An arginine projects from a loop on this target, a C-type lysozyme inhibitor domain-containing protein from Paludibacterium denitrificans, beside a helical surface rich in leucine. The binder was a 73-residue minibinder. Every structure and binding effect here was computed rather than measured, and may be mistaken.

Target sequence: MQQTGQYHRNHGVPDDGLTRLDNRLEKVFAQAQQAAEENRPGALGKLLAEQRHWTRNLRDCLHNDDPHLCLGDTYILRISELQAHWGLASALTPLRYVCNGKRTILATFYRTRPATAKLTSGGNTVIVHQEPVSGSGARYRGQNVEFWIKGKEASVSWKGEPLECISQPTPPAP

Starting binder: MDRELVEEFAERYADEPEEIRLEALEGDAEYARALAERLGARDYREILMDDELYEEALRIYRRVLEEMRRLAR

Folding the sequences together gives this model.
């Protein structure tokens, strides 16, 4: 992990803000490692492999029209993704969405930077990140999923499948 | 200026279901732009990338939530 903390400095993109984001990723990743060590066997190994892959993909930003913005976005999305995946940030009580057809989506919203949601449907889990919009409601995107909530309604594109969903009242804790 | 921003967005979202008030406020592009102008940031992404700007944004956000609760009582 320490080598990822020097990527922007080693590739001629110096910035105090990027350095601070890199330091924050290092701290959050250490928390994720601890959580993974307390999890099932193999969880830590998977986390480490995912981080190596992420670090290699960071290089794609060097070819972006705005490498500084690309690097910053890539850091904040990864930090928030780790926080949502490993429960390292405050979360709201999950909301259950019943969609047209037979699909149900369980959404857990995390107070991350930017805000994220963990969406589970049919045994598949994705992490989506909020993007501010010029309309009412909140839009989240990621992993080939779009999730737009407004009031109790949600318009969803789940890996290409359009869904229209309505949230159910939050059930009391068991 | 903070008072006006806080009151405007608290009134806008006081009627939203409590379960999604945070997400609705954070997802409002008008709020994000007003916040960036208030904090002297170029845009909301700069706030997300800067620890000091983000902490100040959280203080404003907490004040909006507190005002929403007052309005809902």
């Amino acid at each position: 992990m320490q080598q990822t903390g020097q990527y922007h400095r080693n590739h001629g993109v110096p910035d105090d803000g990027l350095t601070r984001l890199d330091n924050r990723l290092e701290k959050v990743f250490a928390q994720a490692q601890q959580a993974a060590e307390e999890n099932r066997p193999g969880a830590l190994g998977k986390l480490l492999a995912e981080q190596r892959h992420w670090t290699r993909n960071l290089r794609d930003c060097l070819h972006n029209d705005d490498p500084h913005l690309c690097l910053g976005d890539t850091y904040i999305l990864r930090i928030s993704e780790l926080q949502a995946h490993w429960g390292l940030a405050s979360a709201l009580t999950p909301l259950r969405y019943v969609c047209n057809g037979k699909r149900t989506i369980l959404a857990t919203f995390y107070r991350t930077r930017p805000a994220t949601a963990k969406l589970t449907s049919g045994g598949n889990t994705v992490i989506v990140h909020q993007e501010p919009v010029s309309g009412s409601g909140a839009r989240y995107r990621g992993q080939n999923v779009e999730f737009w909530i407004k009031g109790k309604e949600a318009s969803v594109s789940w890996k290409g499948e359009p869904l229209e969903c309505i949230s159910q009242p939050t059930p009391p804790a068991p | 200026m903070d008072r006006e921003l806080v009151e405007e967005f608290a009134e806008r979202y006081a009627d939203e279901p409590e379960e999604i008030r945070l997400e609705a406020l954070e997802g409002d592009a008008e709020y994000a732009r007003a916040l960036a102008e208030r904090l002297g940031a170029r845009d909301y992404r700069e706030i997300l990338m800067d620890d000091e700007l983000y902490e100040e944004a959280l203080r404003i956000y907490r004040r909006v939530l507190e005002e929403m609760r007052r309005l809902a009582r």

That arginine is the target's Arg113. In the starting model it met the binder's Leu48, Asp50, Asp51 and Tyr54. The binder's Arg45 and Met49 faced the target helix carrying Gly72 and Asp73, while its Gly27 and Ala29 made backbone hydrogen bonds with target Val133. Each mutant was built from, and compared with, the best design up to that point, which I call the working design.

## Mutant 1: M49D

The binder's Met49, in helix 4, rested against target Gly72. Incorporating M49D was predicted to reduce affinity sharply, and it was discarded. The mutant could not be placed reliably on the target. Glycine leaves a shallow spot that a neighboring side chain can cover, and a carboxylate there would probably lose its water with little compensation.

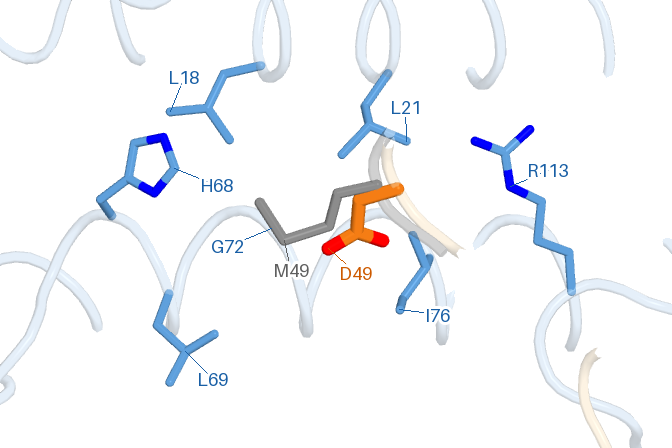
M49D overlaid on the earlier pose near target Leu69, Gly72 and Ile76, with the old side chain gray, the new one orange and target residues blue. These views use one predicted model apiece and draw its polar contacts as dashes; only those that persist from model to model count as bonds in the text.

## Mutant 2: I20S+I60L

The binder's loop residue Ile20 lay against target Ile149 and Gly151, while Ile60 in helix 5 made no consistent contact. With I20S+I60L, the predicted complex stayed about as strong as before, so neither was kept. Neither new residue held a contact, and binder Leu22 left target Leu92. Those hydrophobic contacts apparently contributed little.

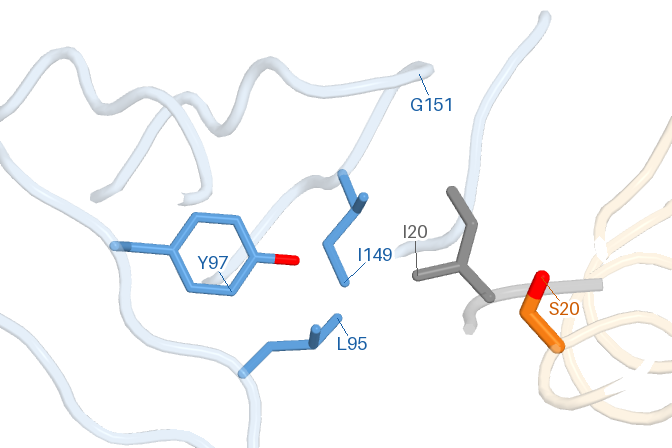
I20S with target Leu95, Tyr97, Ile149 and Gly151.

## Mutant 3: E26Q

Glu26, in binder helix 2, only grazed target Ala115, Gln130 and Pro132. Following E26Q, the target was predicted to be bound better, and this became the working design. Gln26 grazed the same residues, so contacts did not explain the gain. Removing a negative charge near target Glu131 may have helped.

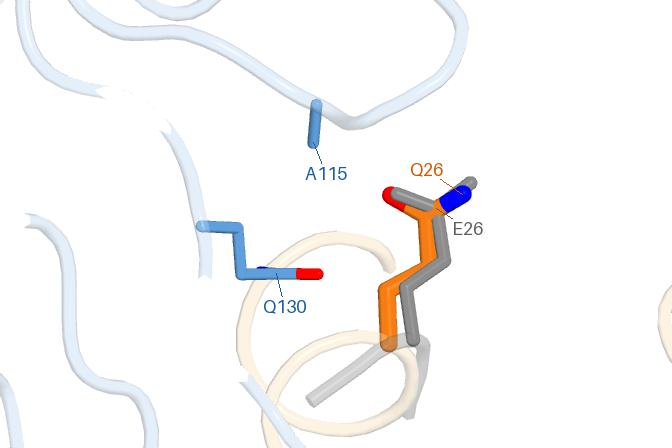
E26Q with target Ala115 and Gln130.

## Mutant 4: I47L+M49L

In binder helix 4, Ile47 brushed target Arg113, and Met49 covered target Leu69 and Gly72. Introducing I47L+M49L gave no real shift in predicted binding, and the pair was set aside. Leu49 kept Gly72 but traded Leu69 for Ile76, while binder positions 47 and 48 lost side-chain contact with Arg113. Leucine seemed a workable nonpolar substitute at 49, though opposing effects could have cancelled.

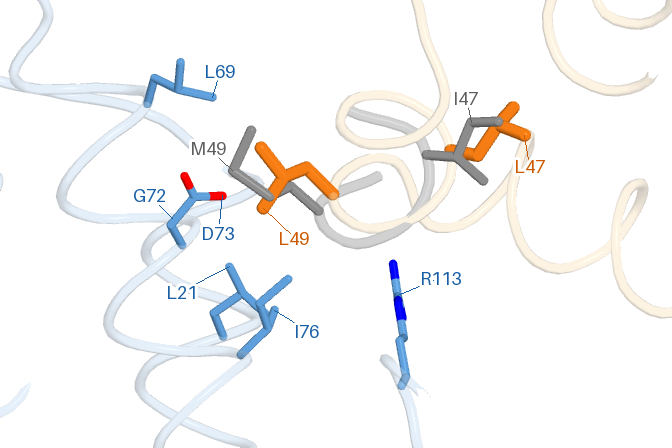
I47L+M49L with target Leu69, Gly72, Ile76 and Arg113.

## Mutant 5: E16Q

The binder's loop residue Glu16 made glancing contact with target Gly151. Introduced into this binder, E16Q was a setback for predicted binding and was dropped. Gln16 kept no contact, and binder Ile20 slipped off target Ile149. Since mutant 2 had tolerated losing that contact, the cause remained unclear.

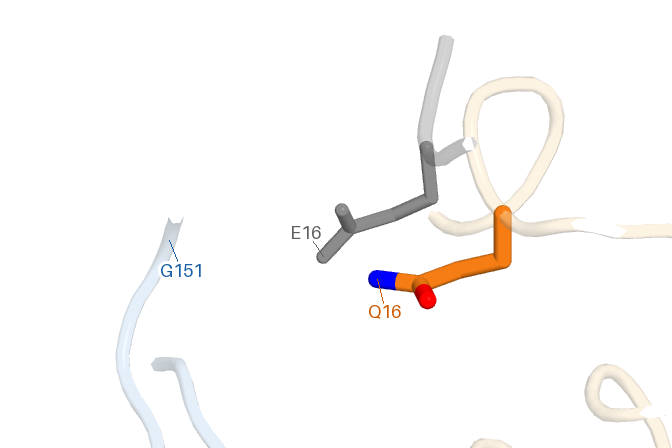
E16Q with target Gly151.

## Mutant 6: Q26F

The binder's Gln26 still skimmed target Ala115, Gln130 and Pro132. The computed effect of Q26F on binding was favorable, and it was carried forward. Phe26 itself only brushed target Glu131 and Pro132, but the binder repositioned. Its Met49 reached target Leu21, while its Glu23 lost target Phe109 and a backbone hydrogen bond to Gln130. The benefit may have come from that reseating, with position 26 still uncharged.

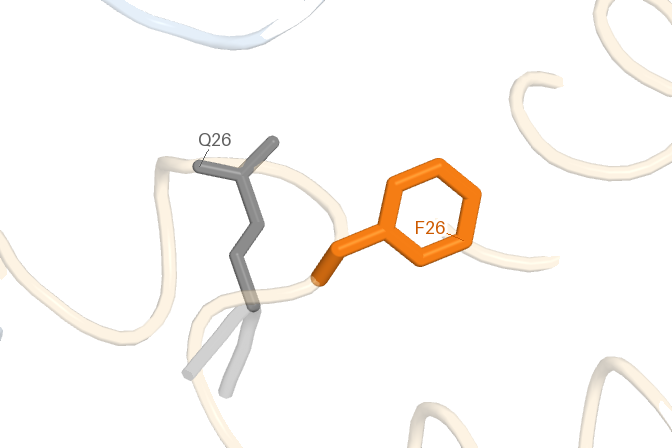
Q26F with the old binder overlaid on the new pose and no target residue close enough to draw.

## Mutant 7: L48N+D51E

The binder's Leu48, in helix 4, contacted target Ile76, Arg113 and Pro114 and made a backbone hydrogen bond to Arg113. Asp51, in binder helix 5, formed a salt bridge with that arginine. Incorporating L48N+D51E reduced predicted affinity, so both were rejected.

Asn48 kept the leucine's contacts, but Glu51 lost the salt bridge. Binder Glu23 regained its bond to target Gln130, and binder Ala29 left target Pro132. The longer acid may have overshot the arginine, or the polar amide may have suited its nonpolar neighbors poorly. The pair could not separate these explanations.

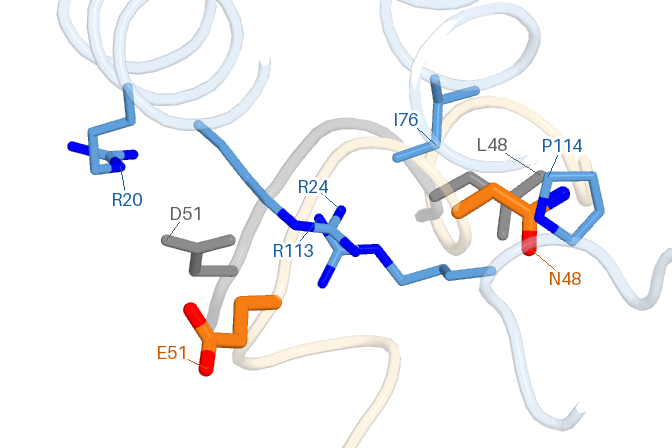
L48N+D51E with target Arg24, Ile76, Arg113 and Pro114.

## Mutant 8: D50W+Y54W

Asp50, in the binder loop between helices 4 and 5, now only brushed target Arg113, while Tyr54 in helix 5 lay against it. Owing to D50W+Y54W, the modelled complex strengthened, and both entered the working design.

Trp50 spread across target Gly17, Leu18, Leu21 and His68, and Trp54 stayed on Arg113. As the pose adjusted, binder Glu23 recovered its bond to target Gln130, Met49 exchanged target Leu21 for Asp73, and Arg45 left target Leu69. A broad indole plausibly buried nonpolar surface that aspartate could not, although this mutant alone could not assign the credit.

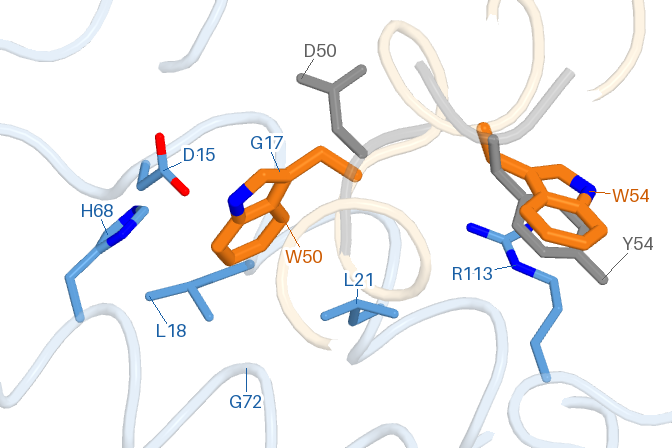
D50W+Y54W with target Gly17, Leu18, Leu21, His68 and Arg113.

## Mutant 9: W54Y

The binder's Trp54 leaned on target Arg113. Following W54Y, the target was expected to be bound better, and the reversion was kept. Tyr54 held the same contact, though binder Leu48 lost target Ile76. Either ring can lie against an arginine, and the smaller perhaps fitted more easily. This design differed from mutant 6 only by D50W, which isolated Trp50 as the source of the earlier predicted gain.

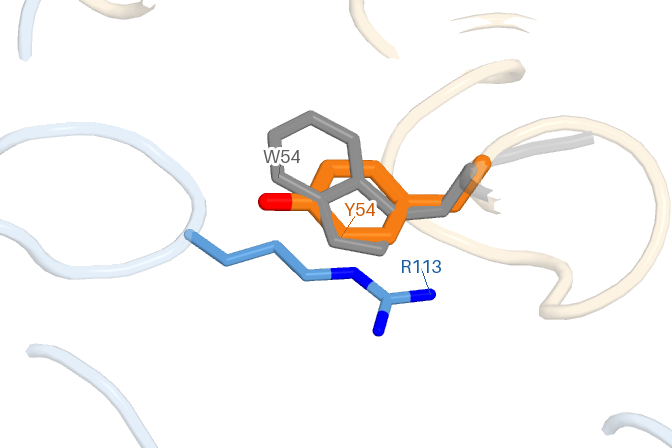
W54Y with target Arg113.

## Mutant 10: M49I

By now the binder's Met49 stretched over target Leu69, Gly72, Asp73 and Ile76. Introducing M49I brought a decline in predicted binding, so methionine stayed. Ile49 added a backbone hydrogen bond to target Arg113 but lost Leu69. Leucine had also lost that contact without an evident penalty, in an earlier design, so isoleucine's branching close to the backbone may have been the trouble.

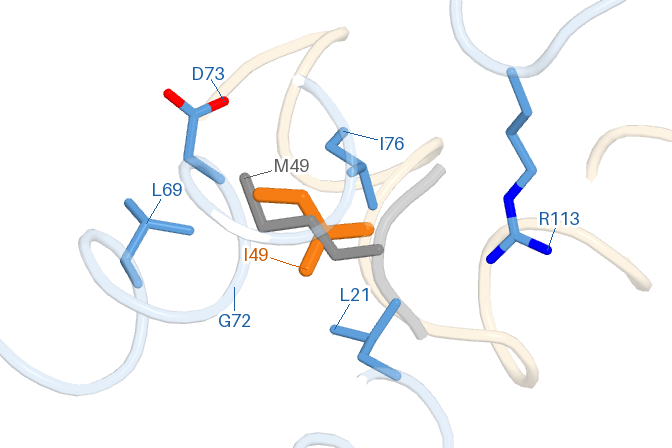
M49I with target Leu69, Gly72, Asp73, Ile76 and Arg113.

## Mutant 11: R45Q

Arg45, in binder helix 4, lay along target Asp73 and Ile76 and formed a salt bridge with the aspartate. In this binder, R45Q was a major setback for predicted binding and was not retained.

Gln45 touched target Gly72 and hydrogen-bonded to Asp73 and the Leu69 backbone. The binder shifted, bringing its Pro17, Ile20 and Leu48 against target Gly151, Ile149 and Ile76, respectively. However, binder Glu23 lost its salt bridge with target Arg111, and Tyr44 lost its hydrogen bond to the target's Gln130 backbone. The charge pair at Asp73 probably helped set the whole orientation, which neutral hydrogen bonds could not preserve.

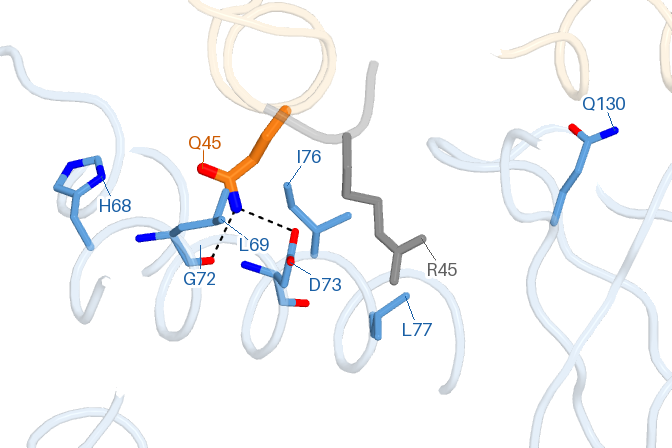
R45Q with target Leu69, Gly72, Asp73 and Ile76.

## Mutant 12: Y54E

The ring of binder Tyr54 sat against target Arg113. The predicted effect of Y54E on binding was strongly detrimental, and tyrosine remained. No dependable bound arrangement emerged. An acid might look ideal beside arginine, but binder Asp51 already supplied one. Position 54 more likely needed a flat aromatic surface, which both tyrosine and tryptophan offered.

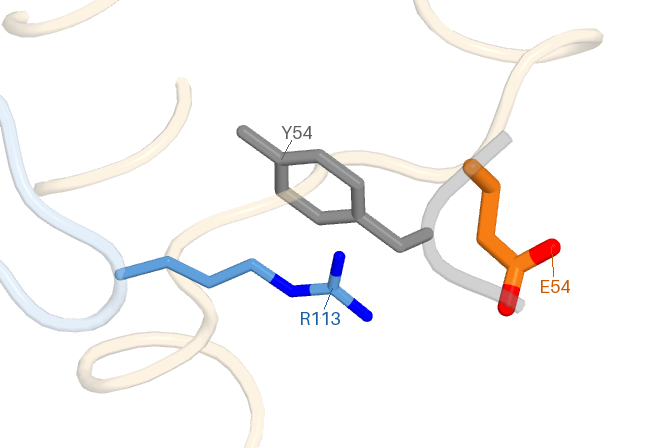
Y54E overlaid on the earlier pose beside target Arg113.

## Mutant 13: E52Q

Glu52, in binder helix 5, only just reached target Arg20. Incorporating E52Q was predicted to reduce affinity greatly, and it was rejected. The model no longer settled on a trustworthy pose. So faint a contact hardly explained this, though longer-range attraction to the target's nearby arginines may have mattered.

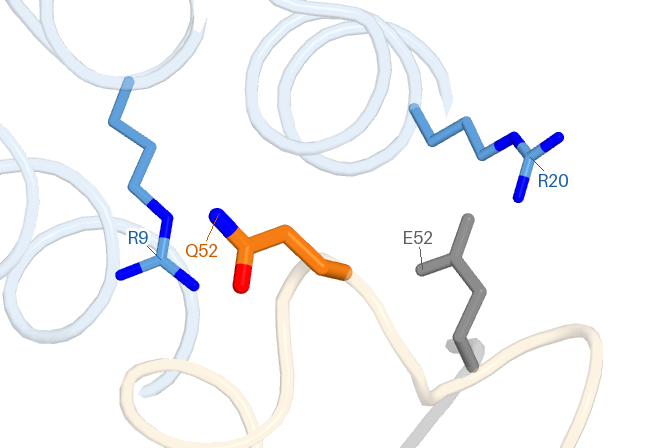
E52Q overlaid on the earlier pose near target Arg9 and Arg20.

## Mutant 14: E46T

Glu46, in binder helix 4, rested on target Leu69. Owing to E46T, the predicted complex weakened, and glutamate was retained. Thr46 merely grazed Leu69, and binder Met49 lost target Ile76. Glutamate's methylene groups can cover a leucine, whereas threonine is shorter and less comfortable in a helix. Either difference could have contributed.

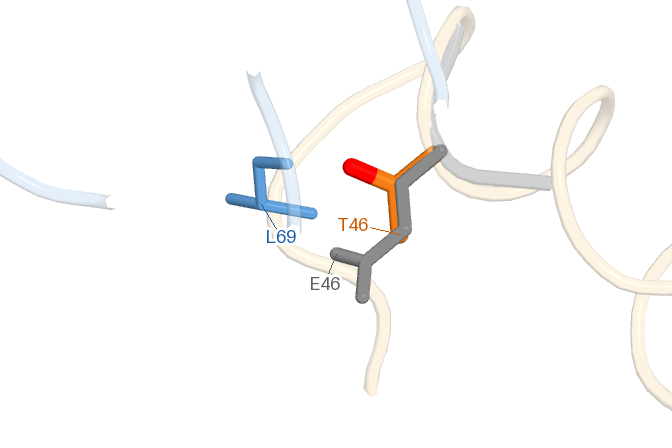
E46T with target Leu69.

## Mutant 15: W50N+Y54E

The binder's Trp50 covered target Gly17, Leu18, Leu21, His68 and Gly72, and its Tyr54 flanked target Arg113. Following W50N+Y54E, the target was predicted to be bound far worse, and both were discarded. No reliable complex was obtained. Losing both rings presumably removed much buried surface, but Y54E alone had already cost the pose, so the share due to W50N was unknown.

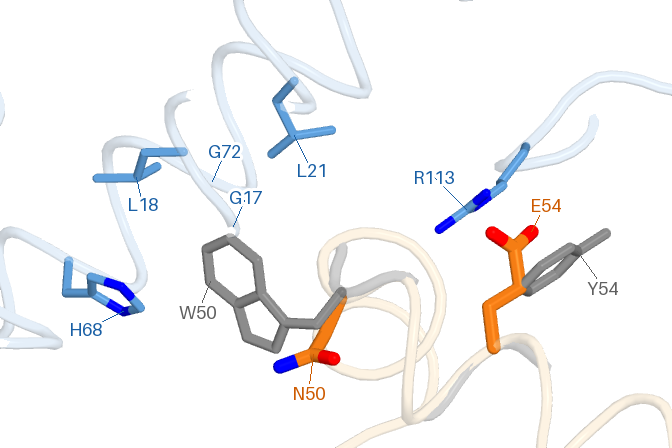
W50N+Y54E overlaid on the earlier pose with target Leu18, Leu21, His68 and Arg113.

## What the predictions favored

The best design was mutant 9, which differed from the start by E26F+D50W. Its predicted binding was far better, and its interface was modelled with confidence.

Final binder: MDRELVEEFAERYADEPEEIRLEALFGDAEYARALAERLGARDYREILMWDELYEEALRIYRRVLEEMRRLAR

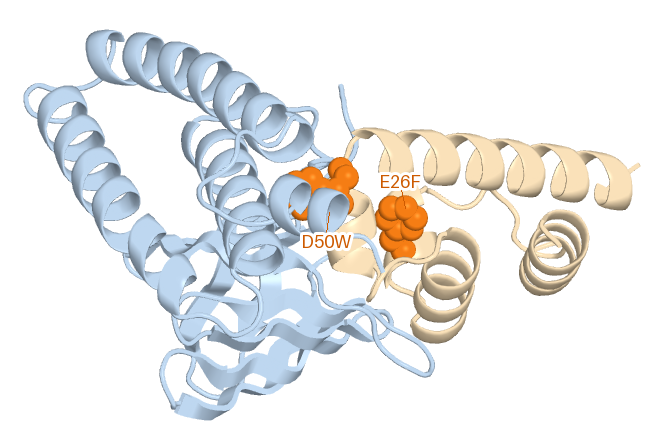
The final complex, with the target pale blue, the binder pale orange and the side chains that differ from the start as orange spheres.

The predictions favored a compact anchor around binder helices 4 and 5. Trp50 supplied a large ring for the target's Leu18, Leu21 and His68 patch, and Met49 a flexible nonpolar chain over Gly72. Arg45 provided the positive charge for target Asp73, with the long Glu46 covering target Leu69. Target Arg113 was best served by Leu48, the short acid Asp51, which also paired with target Arg24, and an aromatic at 54, preferably tyrosine.

Farther along, binder Glu23 paired with target Arg111, Tyr44 bonded to the Gln130 backbone, and Gly27 and Ala29 held Val133 through backbone hydrogen bonds, although none was mutated. Binder position 26 did better uncharged, and best as phenylalanine.

The models argued against acids at binder positions 49 and 54, isoleucine at 49, threonine at 46 and the L48N+D51E pair. They also disfavored neutralizing Arg45, Glu52 or Glu16, even though those two glutamates hardly touched the target.